Designing a nanobody against an AsnC family regulator

The target is an AsnC family transcriptional regulator from Nitrosotalea.

Target sequence: MLQTSQLDRNVETTCVMINCESGSEGRIIDKIREIQGVKECVRTTGPYDILAIIESNTVELLKEIIENKIRKIQSVNATTTLVIATKF

Starting nanobody, numbered sequentially rather than by an antibody scheme: EVQLVESGGGLVQPGGSLRLSCAASGGTISSGFIGWFRQAPGKEREFVAAIHLRLRVLAYADSVKGRFTISADNSKNTAYLQMNSLKPEDTAVYYCAKSSNGEFRDWGQGTLVTVSS

This is the structural model for those sequences.
């Protein structure tokens, strides 16, 4: 047993809203789902195109996923974190 | 297929409050997002708020953050939207929606909220 996320009880979670070029949503969703830490990704409507749930060990790592992975996908125009690390 | 029935809409003055309910049947609300969208006259339908019970995540549109609160009661298979500090621009038909397979697929018929002095 080398490592497992089951041994780490500090899980930070956030929901990120994503805007992208029209027609690119499916490809972008597929790419987002390949990112480690993405737990769910759905297409939506209104001021945003895609809703994604991401988890990581720290808020800093969540921001890194958003800034350096999600925002770097071709045709992603903007990201907005509507609620940071909300658990209930 | 999950059937969704909204209730709680009505006429309210600016600054007032309403609580919307979304009762689900034919499936559980705990598998994916359940949430609220709205459509004002002449506008496209827009995301308002959603809750993911399994992953324990809440999401709100910027326009309602701090004023609206989404919640759910898994034992009643029902989601709620508490709307406070209502403004005329909140006037819309509010739809409950449930996600599956990467899309919001199940939709209610909507409940009208009118905010008018």
């Amino acid at each position: 047993m080398l490592q497992t996320s089951q041994l780490d009880r500090n899980v930070e979670t956030t929901c990120v809203m994503i805007n992208c070029e029209s027609g690119s949503e499916g490809r972008i969703i597929d790419k987002i789902r390949e990112i480690q830490g993405v737990k769910e990704c759905v297409r939506t409507t209104g001021p945003y195109d895609i809703l994604a749930i991401i988890e990581s060990n720290t808020v800093e790592l969540l921001k890194e996923i958003i800034e350096n992975k999600i925002r770097k996908i071709q045709s992603v125009n903007a990201t907005t974190t509507l609620v940071i690390a909300t658990k209930f | 297929e999950v059937q969704l029935v909204e209730s709680g809409g009505g006429l309210v003055q600016p600054g007032g409050s309403l609580r919307l309910s979304c009762a689900a049947s034919g499936g559980t609300i705990s598998s994916g997002f359940i949430g609220w969208f709205r459509q004002a006259p002449g506008k496209e339908r827009e995301f308002v708020a959603a809750i993911h019970l399994r992953l324990r995540v809440l999401a709100y549109a910027d326009s309602v953050k701090g004023r609206f609160t989404i919640s759910a009661d898994n034992s009643k298979n029902t989601a709620y939207l508490q709307m406070n500090s209502l403004k005329p621009e909140d006037t819309a038909v509010y739809y409950c929606a449930k996600s599956s397979n990467g899309e919001f697929r199940d939709w209610g018929q909507g409940t009208l909220v009118t905010v008018s002095s």

All structures and effects on binding described here are computed, not measured.

Do L53E and V57F, both in the binder's CDR2, help or hurt? Prediction: they hurt. In the template, the best design so far, L53 rests against target F88 and V57 against target T13 and I53. The variant cannot be placed on the target with confidence. A charge may suit the aromatic neighbor poorly, or the new ring may be too bulky, but the two effects cannot be separated.

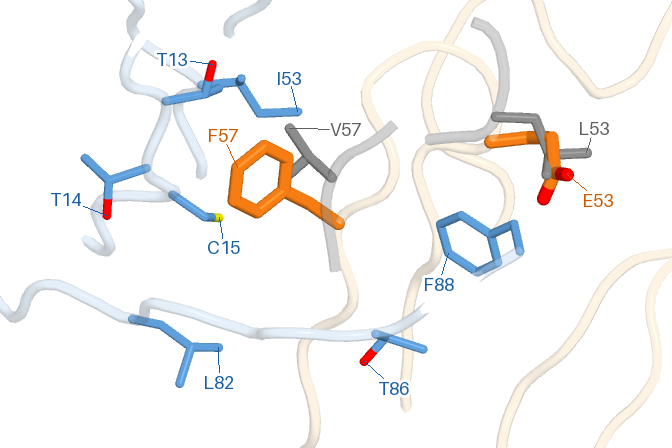
V57F and L53E near target T13, I53 and F88, with old side chains in gray, new ones in orange and target residues in blue. Here and below, any dashes link polar atoms that lie close in one sampled model; a bond that most other predictions lack is treated as absent in the text.

In terms of binding, is L58T an improvement or a regression? Prediction: a regression. L58 in CDR2 also leans on target F88, and with threonine there the model finds no reliable pose. A shorter, more polar side chain plausibly covers the ring less well in this template.

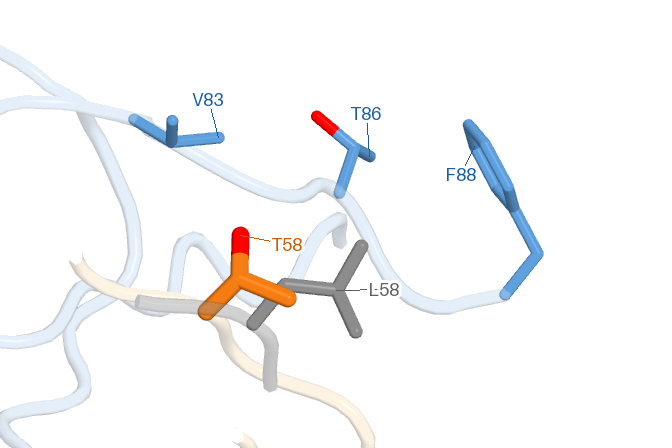
L58T with target V83, T86 and F88.

How do R56K in CDR2 and G102D in CDR3 look for binding? Prediction: unremarkable, with binding about unchanged. Lysine keeps the arginine's contact with target F88. Aspartate retains the glycine's backbone hydrogen bond to target R43 and also reaches target I29. Position 102 appears to have room for a side chain, though the pair brings no net gain.

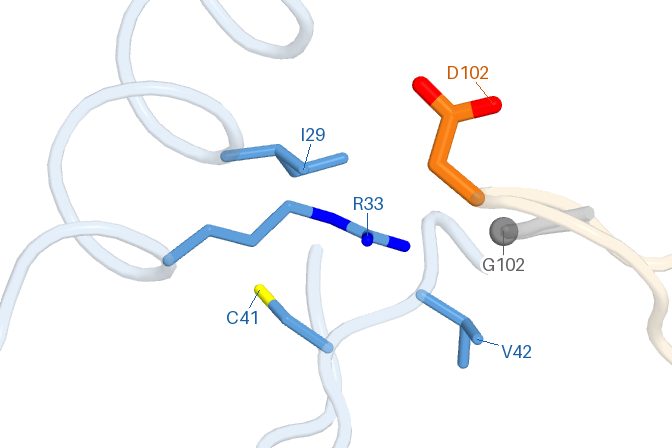
G102D with target I29, R33, C41 and V42.

Do L58V in CDR2 and S99E in CDR3 help or hurt? Prediction: they hurt badly. The template's L58 meets target F88, while its S99 only grazes target E40 and V42. No trustworthy pose emerges for the variant. Valine has less reach than leucine, and glutamate could be repelled by target E40, so either edit may be responsible.

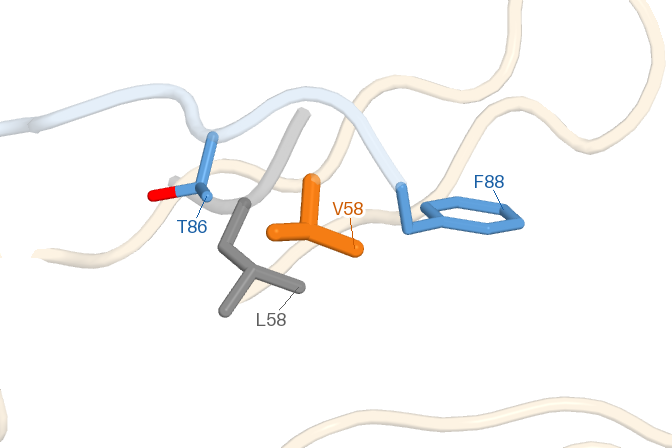
L58V with target T86 and F88.

Is the variant with L58E and E103F an improvement or a regression? Prediction: a large regression. A charge replaces the leucine beside target F88, and a bulky ring replaces a CDR3 glutamate that brushes target V42 and R43. The pose is again uncertain. Losing a hydrophobic contact could matter, as could removing an acid near an arginine.

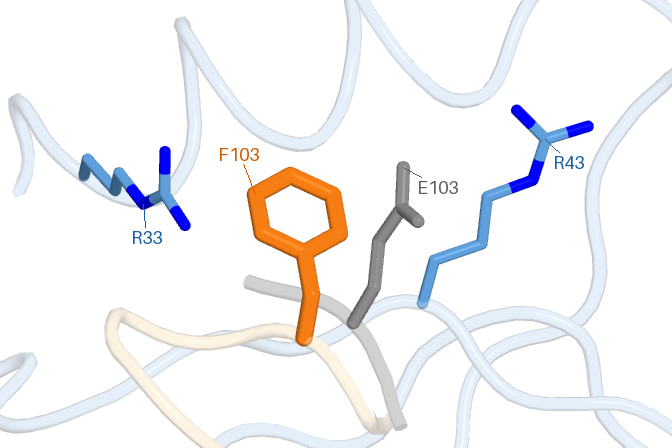
E103F, laid onto the earlier design's pose, with target R33 and R43.

How do R54K and L55Y in CDR2 look for binding? Prediction: promising, as binding improves. Neither arginine nor lysine at 54 has a lasting contact with the target. Tyrosine at 55 keeps the leucine's contacts with target K39 and I53 and extends to target E55. A ring with a polar tip suits this mix of greasy and charged neighbors, making it the likelier contributor, although it is not tested alone.

Elsewhere, binder F33 gains target C15, binder D62 forms a hydrogen bond to target Y48, and binder F47 loses target M17. Both edits enter the template.

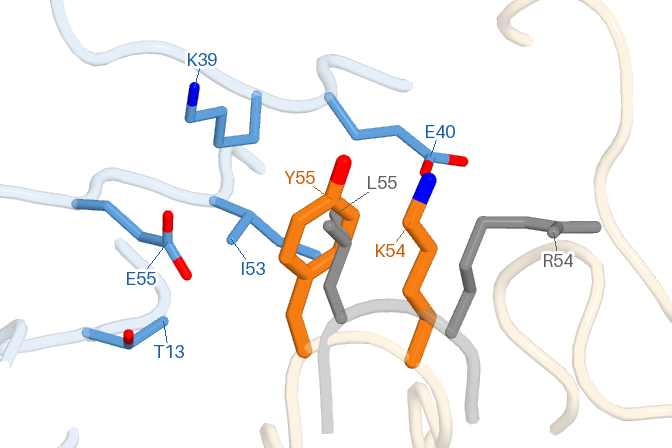
L55Y and R54K with target T13, K39, E40, I53 and E55.

Do Y55H and R56Y help or hurt? Prediction: they hurt a great deal. Histidine still meets target K39 and I53 but no longer E55. In this template, R56 lies against target K87 and F88 and hydrogen-bonds to the F88 backbone, whereas tyrosine keeps only the packing with F88. Both edits give up interactions, so both may contribute.

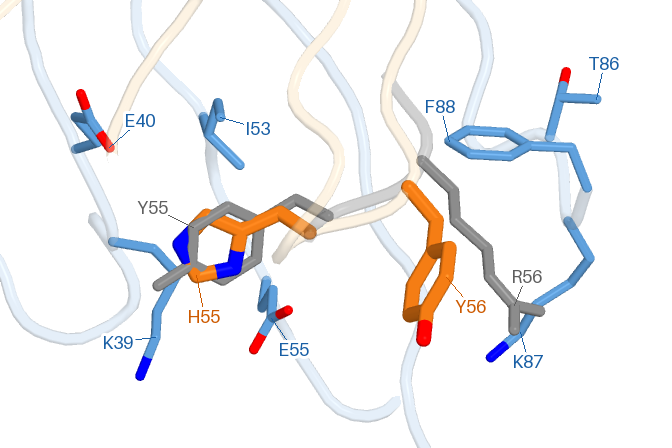
R56Y and Y55H with target K39, I53, E55, K87 and F88.

For binding, are R56K and F104P an improvement or a regression? Prediction: a large regression, with no dependable pose. The edits remove the arginine that bonds to the backbone of target F88 and the CDR3 ring that sits against target V42 and T44. Because R56K was tolerated in an earlier pairing, suspicion falls on proline, which also constrains the loop. The template has changed since then, however, so lysine is not cleared.

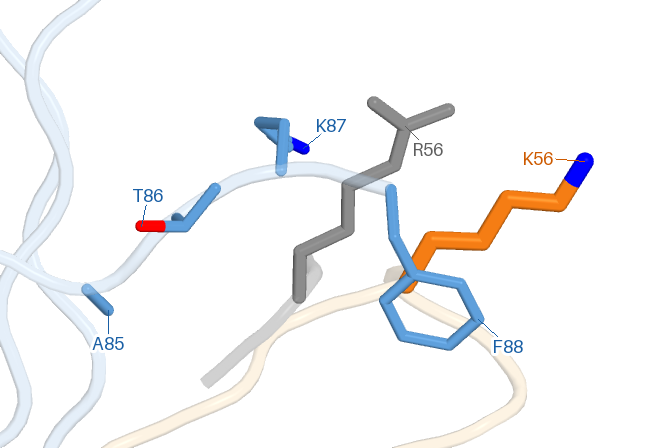
R56K with target A85, T86, K87 and F88.

How does V57Q look for binding? Prediction: promising, with stronger binding. Valine touches target T13, C15 and I53, while glutamine keeps T13 and I53 and trades C15 for T14. Its longer, flexible chain and polar end may fit this threonine-bearing strand better.

Other contacts shift too: binder F47 picks up target Y48, binder H52 meets target E40, and binder A59 reaches target M17, while binder R56 leaves target K87. This single edit earns the credit and joins the template.

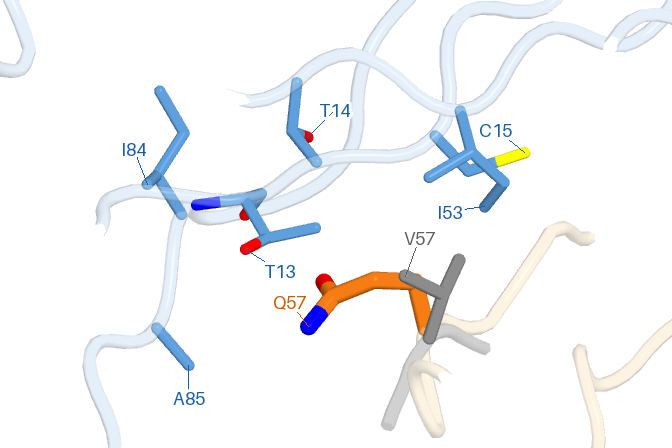
V57Q with target T13, T14, C15 and I53.

Does G102S help or hurt? Prediction: neither. Serine preserves the backbone hydrogen bond to target R43 and adds hydrogen bonds to target R33 and the backbone of target C41. These bring no clear benefit, perhaps because they only replace bonds the same groups would make with water.

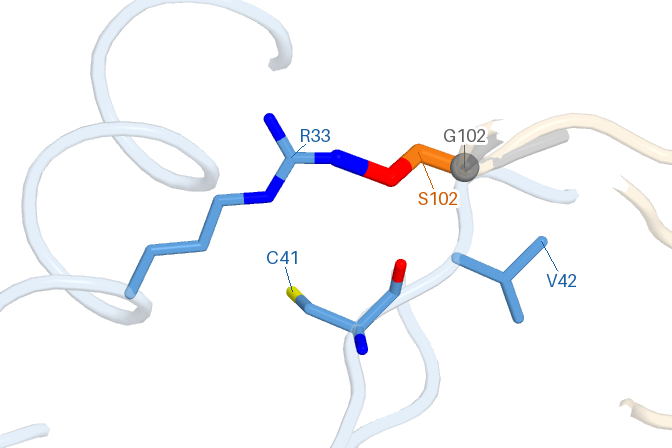
G102S with target R33, C41 and V42.

Is the variant with F33L and F104Y an improvement or a regression? Prediction: a large regression. F33 in CDR1 covers a hydrophobic patch formed by target C15, V42, L51 and I53, and leucine loses C15 while picking up target E40. At binder position 104, tyrosine touches target V42 in place of T44 and L51.

Binder E103 gains target R43, but binder F47 and A59 part from target Y48 and M17, and binder H52 loses its hydrogen bond to target E40. The interface seems disturbed well beyond the edited sites.

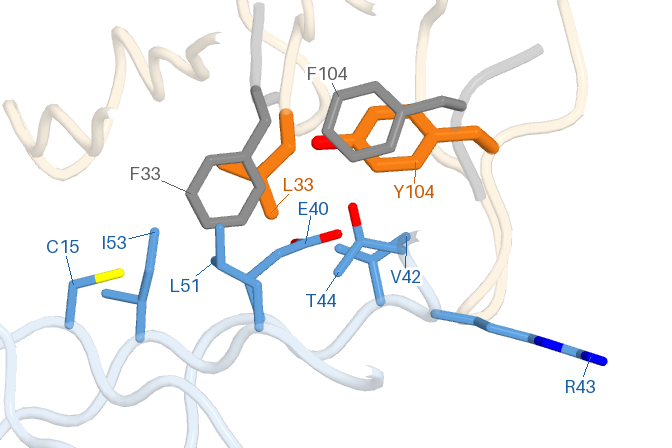
F33L and F104Y with target C15, V42, T44, L51 and I53.

How does F33L alone look for binding? Prediction: poor, with binding deteriorating sharply. Of the patch that phenylalanine covers, leucine holds only target V42, giving up C15, L51 and I53. Being hydrophobic is apparently not enough here, and the breadth of the ring seems to matter. This edit could account for the previous step by itself, which leaves the effect of F104Y unknown.

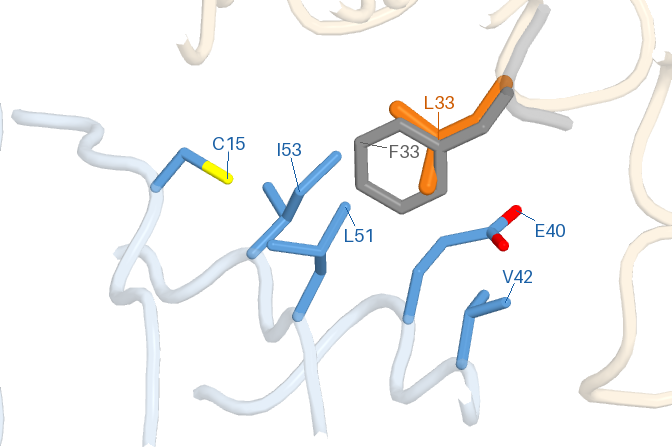
F33L with target C15, E40, V42, L51 and I53.

Do Y55F and L58D help or hurt? Prediction: they hurt. Phenylalanine meets target K39 and I53 just as tyrosine does in this template, and aspartate, like leucine, only skims target C15 and L82. The contacts do not explain the decline, though the missing hydroxyl or the added charge might.

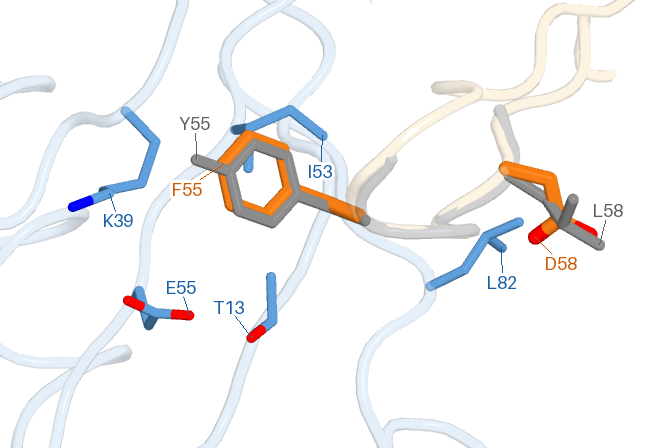
Y55F and L58D with target T13, K39, I53, E55 and L82.

In terms of binding, are Y55R and F104I an improvement or a regression? Prediction: a large regression. The template sets Y55 against target K39 and I53, and F104 against target T44 and L51. With both rings gone, the model cannot settle on a pose. Arginine brings a like charge toward target K39 and isoleucine lacks a flat face, but neither is shown to be the cause.

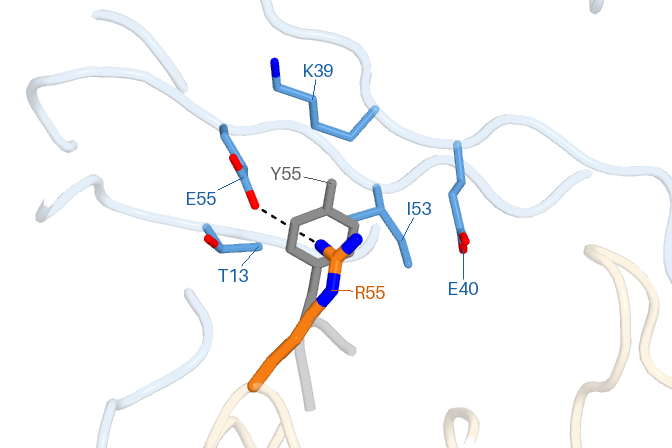
Y55R with target T13, K39, E40, I53 and E55.

How do A59P in CDR2 and G102T in CDR3 look for binding? Prediction: promising, as binding improves. Alanine reaches only target M17, whereas proline nestles among target C15, M17, L51 and L82, a nonpolar site suited to its compact ring. Threonine keeps the backbone hydrogen bond to target R43 and lies against I29 and R33 on the target's helix, perhaps helped by the methyl group that serine lacks.

Binder Y60 and K65 lose touch with target L82. Both edits are carried into the template, with their separate shares unknown.

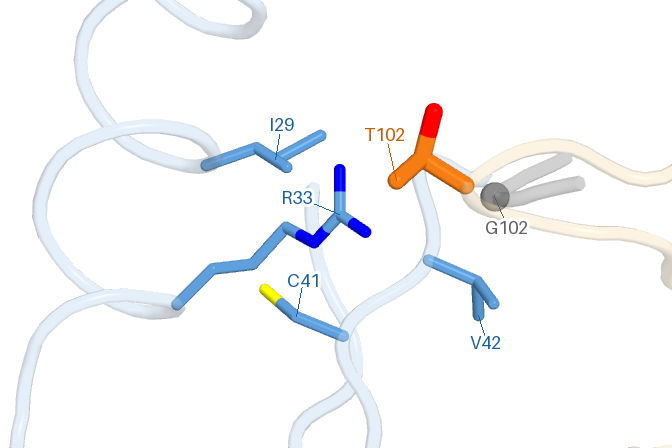
G102T with target I29, R33, C41 and V42.

Do L58T and N101D help or hurt? Prediction: neither. N101 in CDR3 has only glancing contact with target R33, C41 and V42, while aspartate forms a salt bridge with R33. Meanwhile, binder F33 loses target C15. Leucine and threonine at 58 both merely brush target L82.

L58T was costly when the leucine rested on target F88, so its effect may depend on the template. Alternatively, the salt bridge may be offsetting a loss.

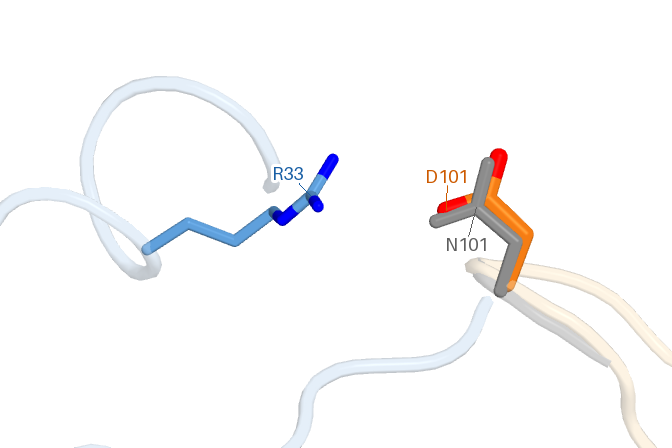
N101D with target R33.

Is the variant with Q57V and P59A, both returns to the starting residues, an improvement or a regression? Prediction: a regression. Valine keeps target T13, C15 and I53 but drops T14. Alanine holds target C15 and surrenders M17, L51 and L82.

Binder Y55 shifts from target T13 to E40, and binder I51 and R56 engage target F88, the latter through a hydrogen bond to its backbone. These gains apparently do not compensate. Q57 and P59 therefore seem valuable as a pair even with T102 present, and the template keeps them.

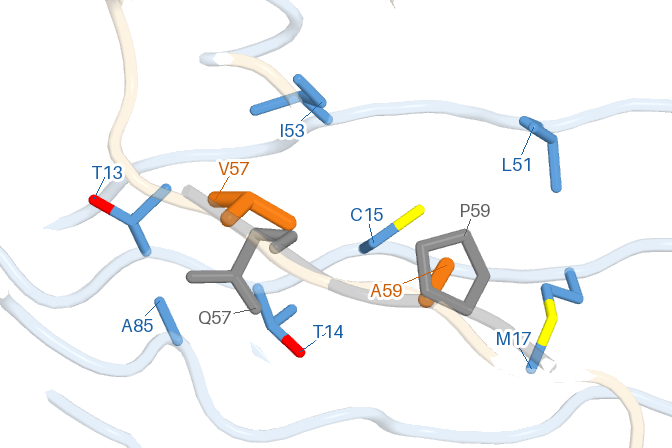
Q57V and P59A with target T13, T14, C15, M17, L51 and I53.

The best design overall carries R54K, L55Y, V57Q, A59P and G102T. It is predicted to bind far better than the starting nanobody, and its interface is modelled with confidence.

Final sequence: EVQLVESGGGLVQPGGSLRLSCAASGGTISSGFIGWFRQAPGKEREFVAAIHLKYRQLPYADSVKGRFTISADNSKNTAYLQMNSLKPEDTAVYYCAKSSNTEFRDWGQGTLVTVSS

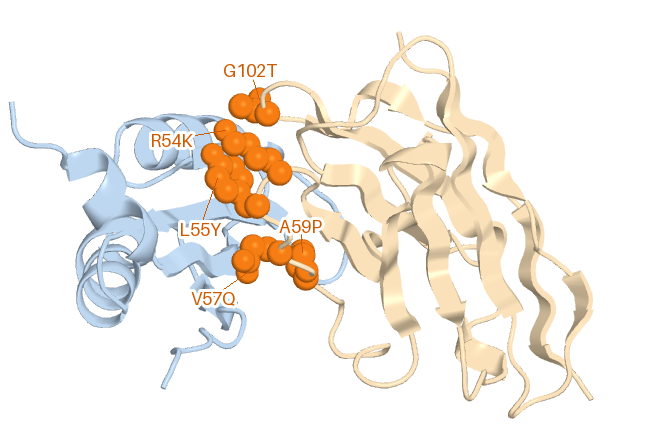
The whole final complex, with the target in pale blue, the binder in pale orange and side chains that differ from the start as orange spheres.

What does this target want from a binder? The predictions favor close coverage of the hydrophobic face of its strands. Binder position 33 needs a broad ring over target C15, V42, L51 and I53, and proline suits position 59 among target C15, M17, L51 and L82. Toward the polar edge, they favor glutamine at 57 along target T13 and T14, and tyrosine at 55 between target K39, I53 and E55.

Around that core, the favored design sets a small threonine at 102 against target I29 and R33, with its backbone bonded to target R43. Unedited binder residues complete the interface: H52 hydrogen-bonds to target E40, and in the framework, F37 meets target T44, R45 and F47 bond to target T45, and D62 bonds to target Y48.

The clearest thing to avoid is shrinking binder F33. The predictions also advise caution in replacing binder Y55 or F104, though that evidence comes from paired edits, and no substitute for binder L58 brings a gain. Extra hydrogen bonds or a salt bridge to target R33 give no net predicted benefit in these steps, so they are best not taken alone as signs of a better design.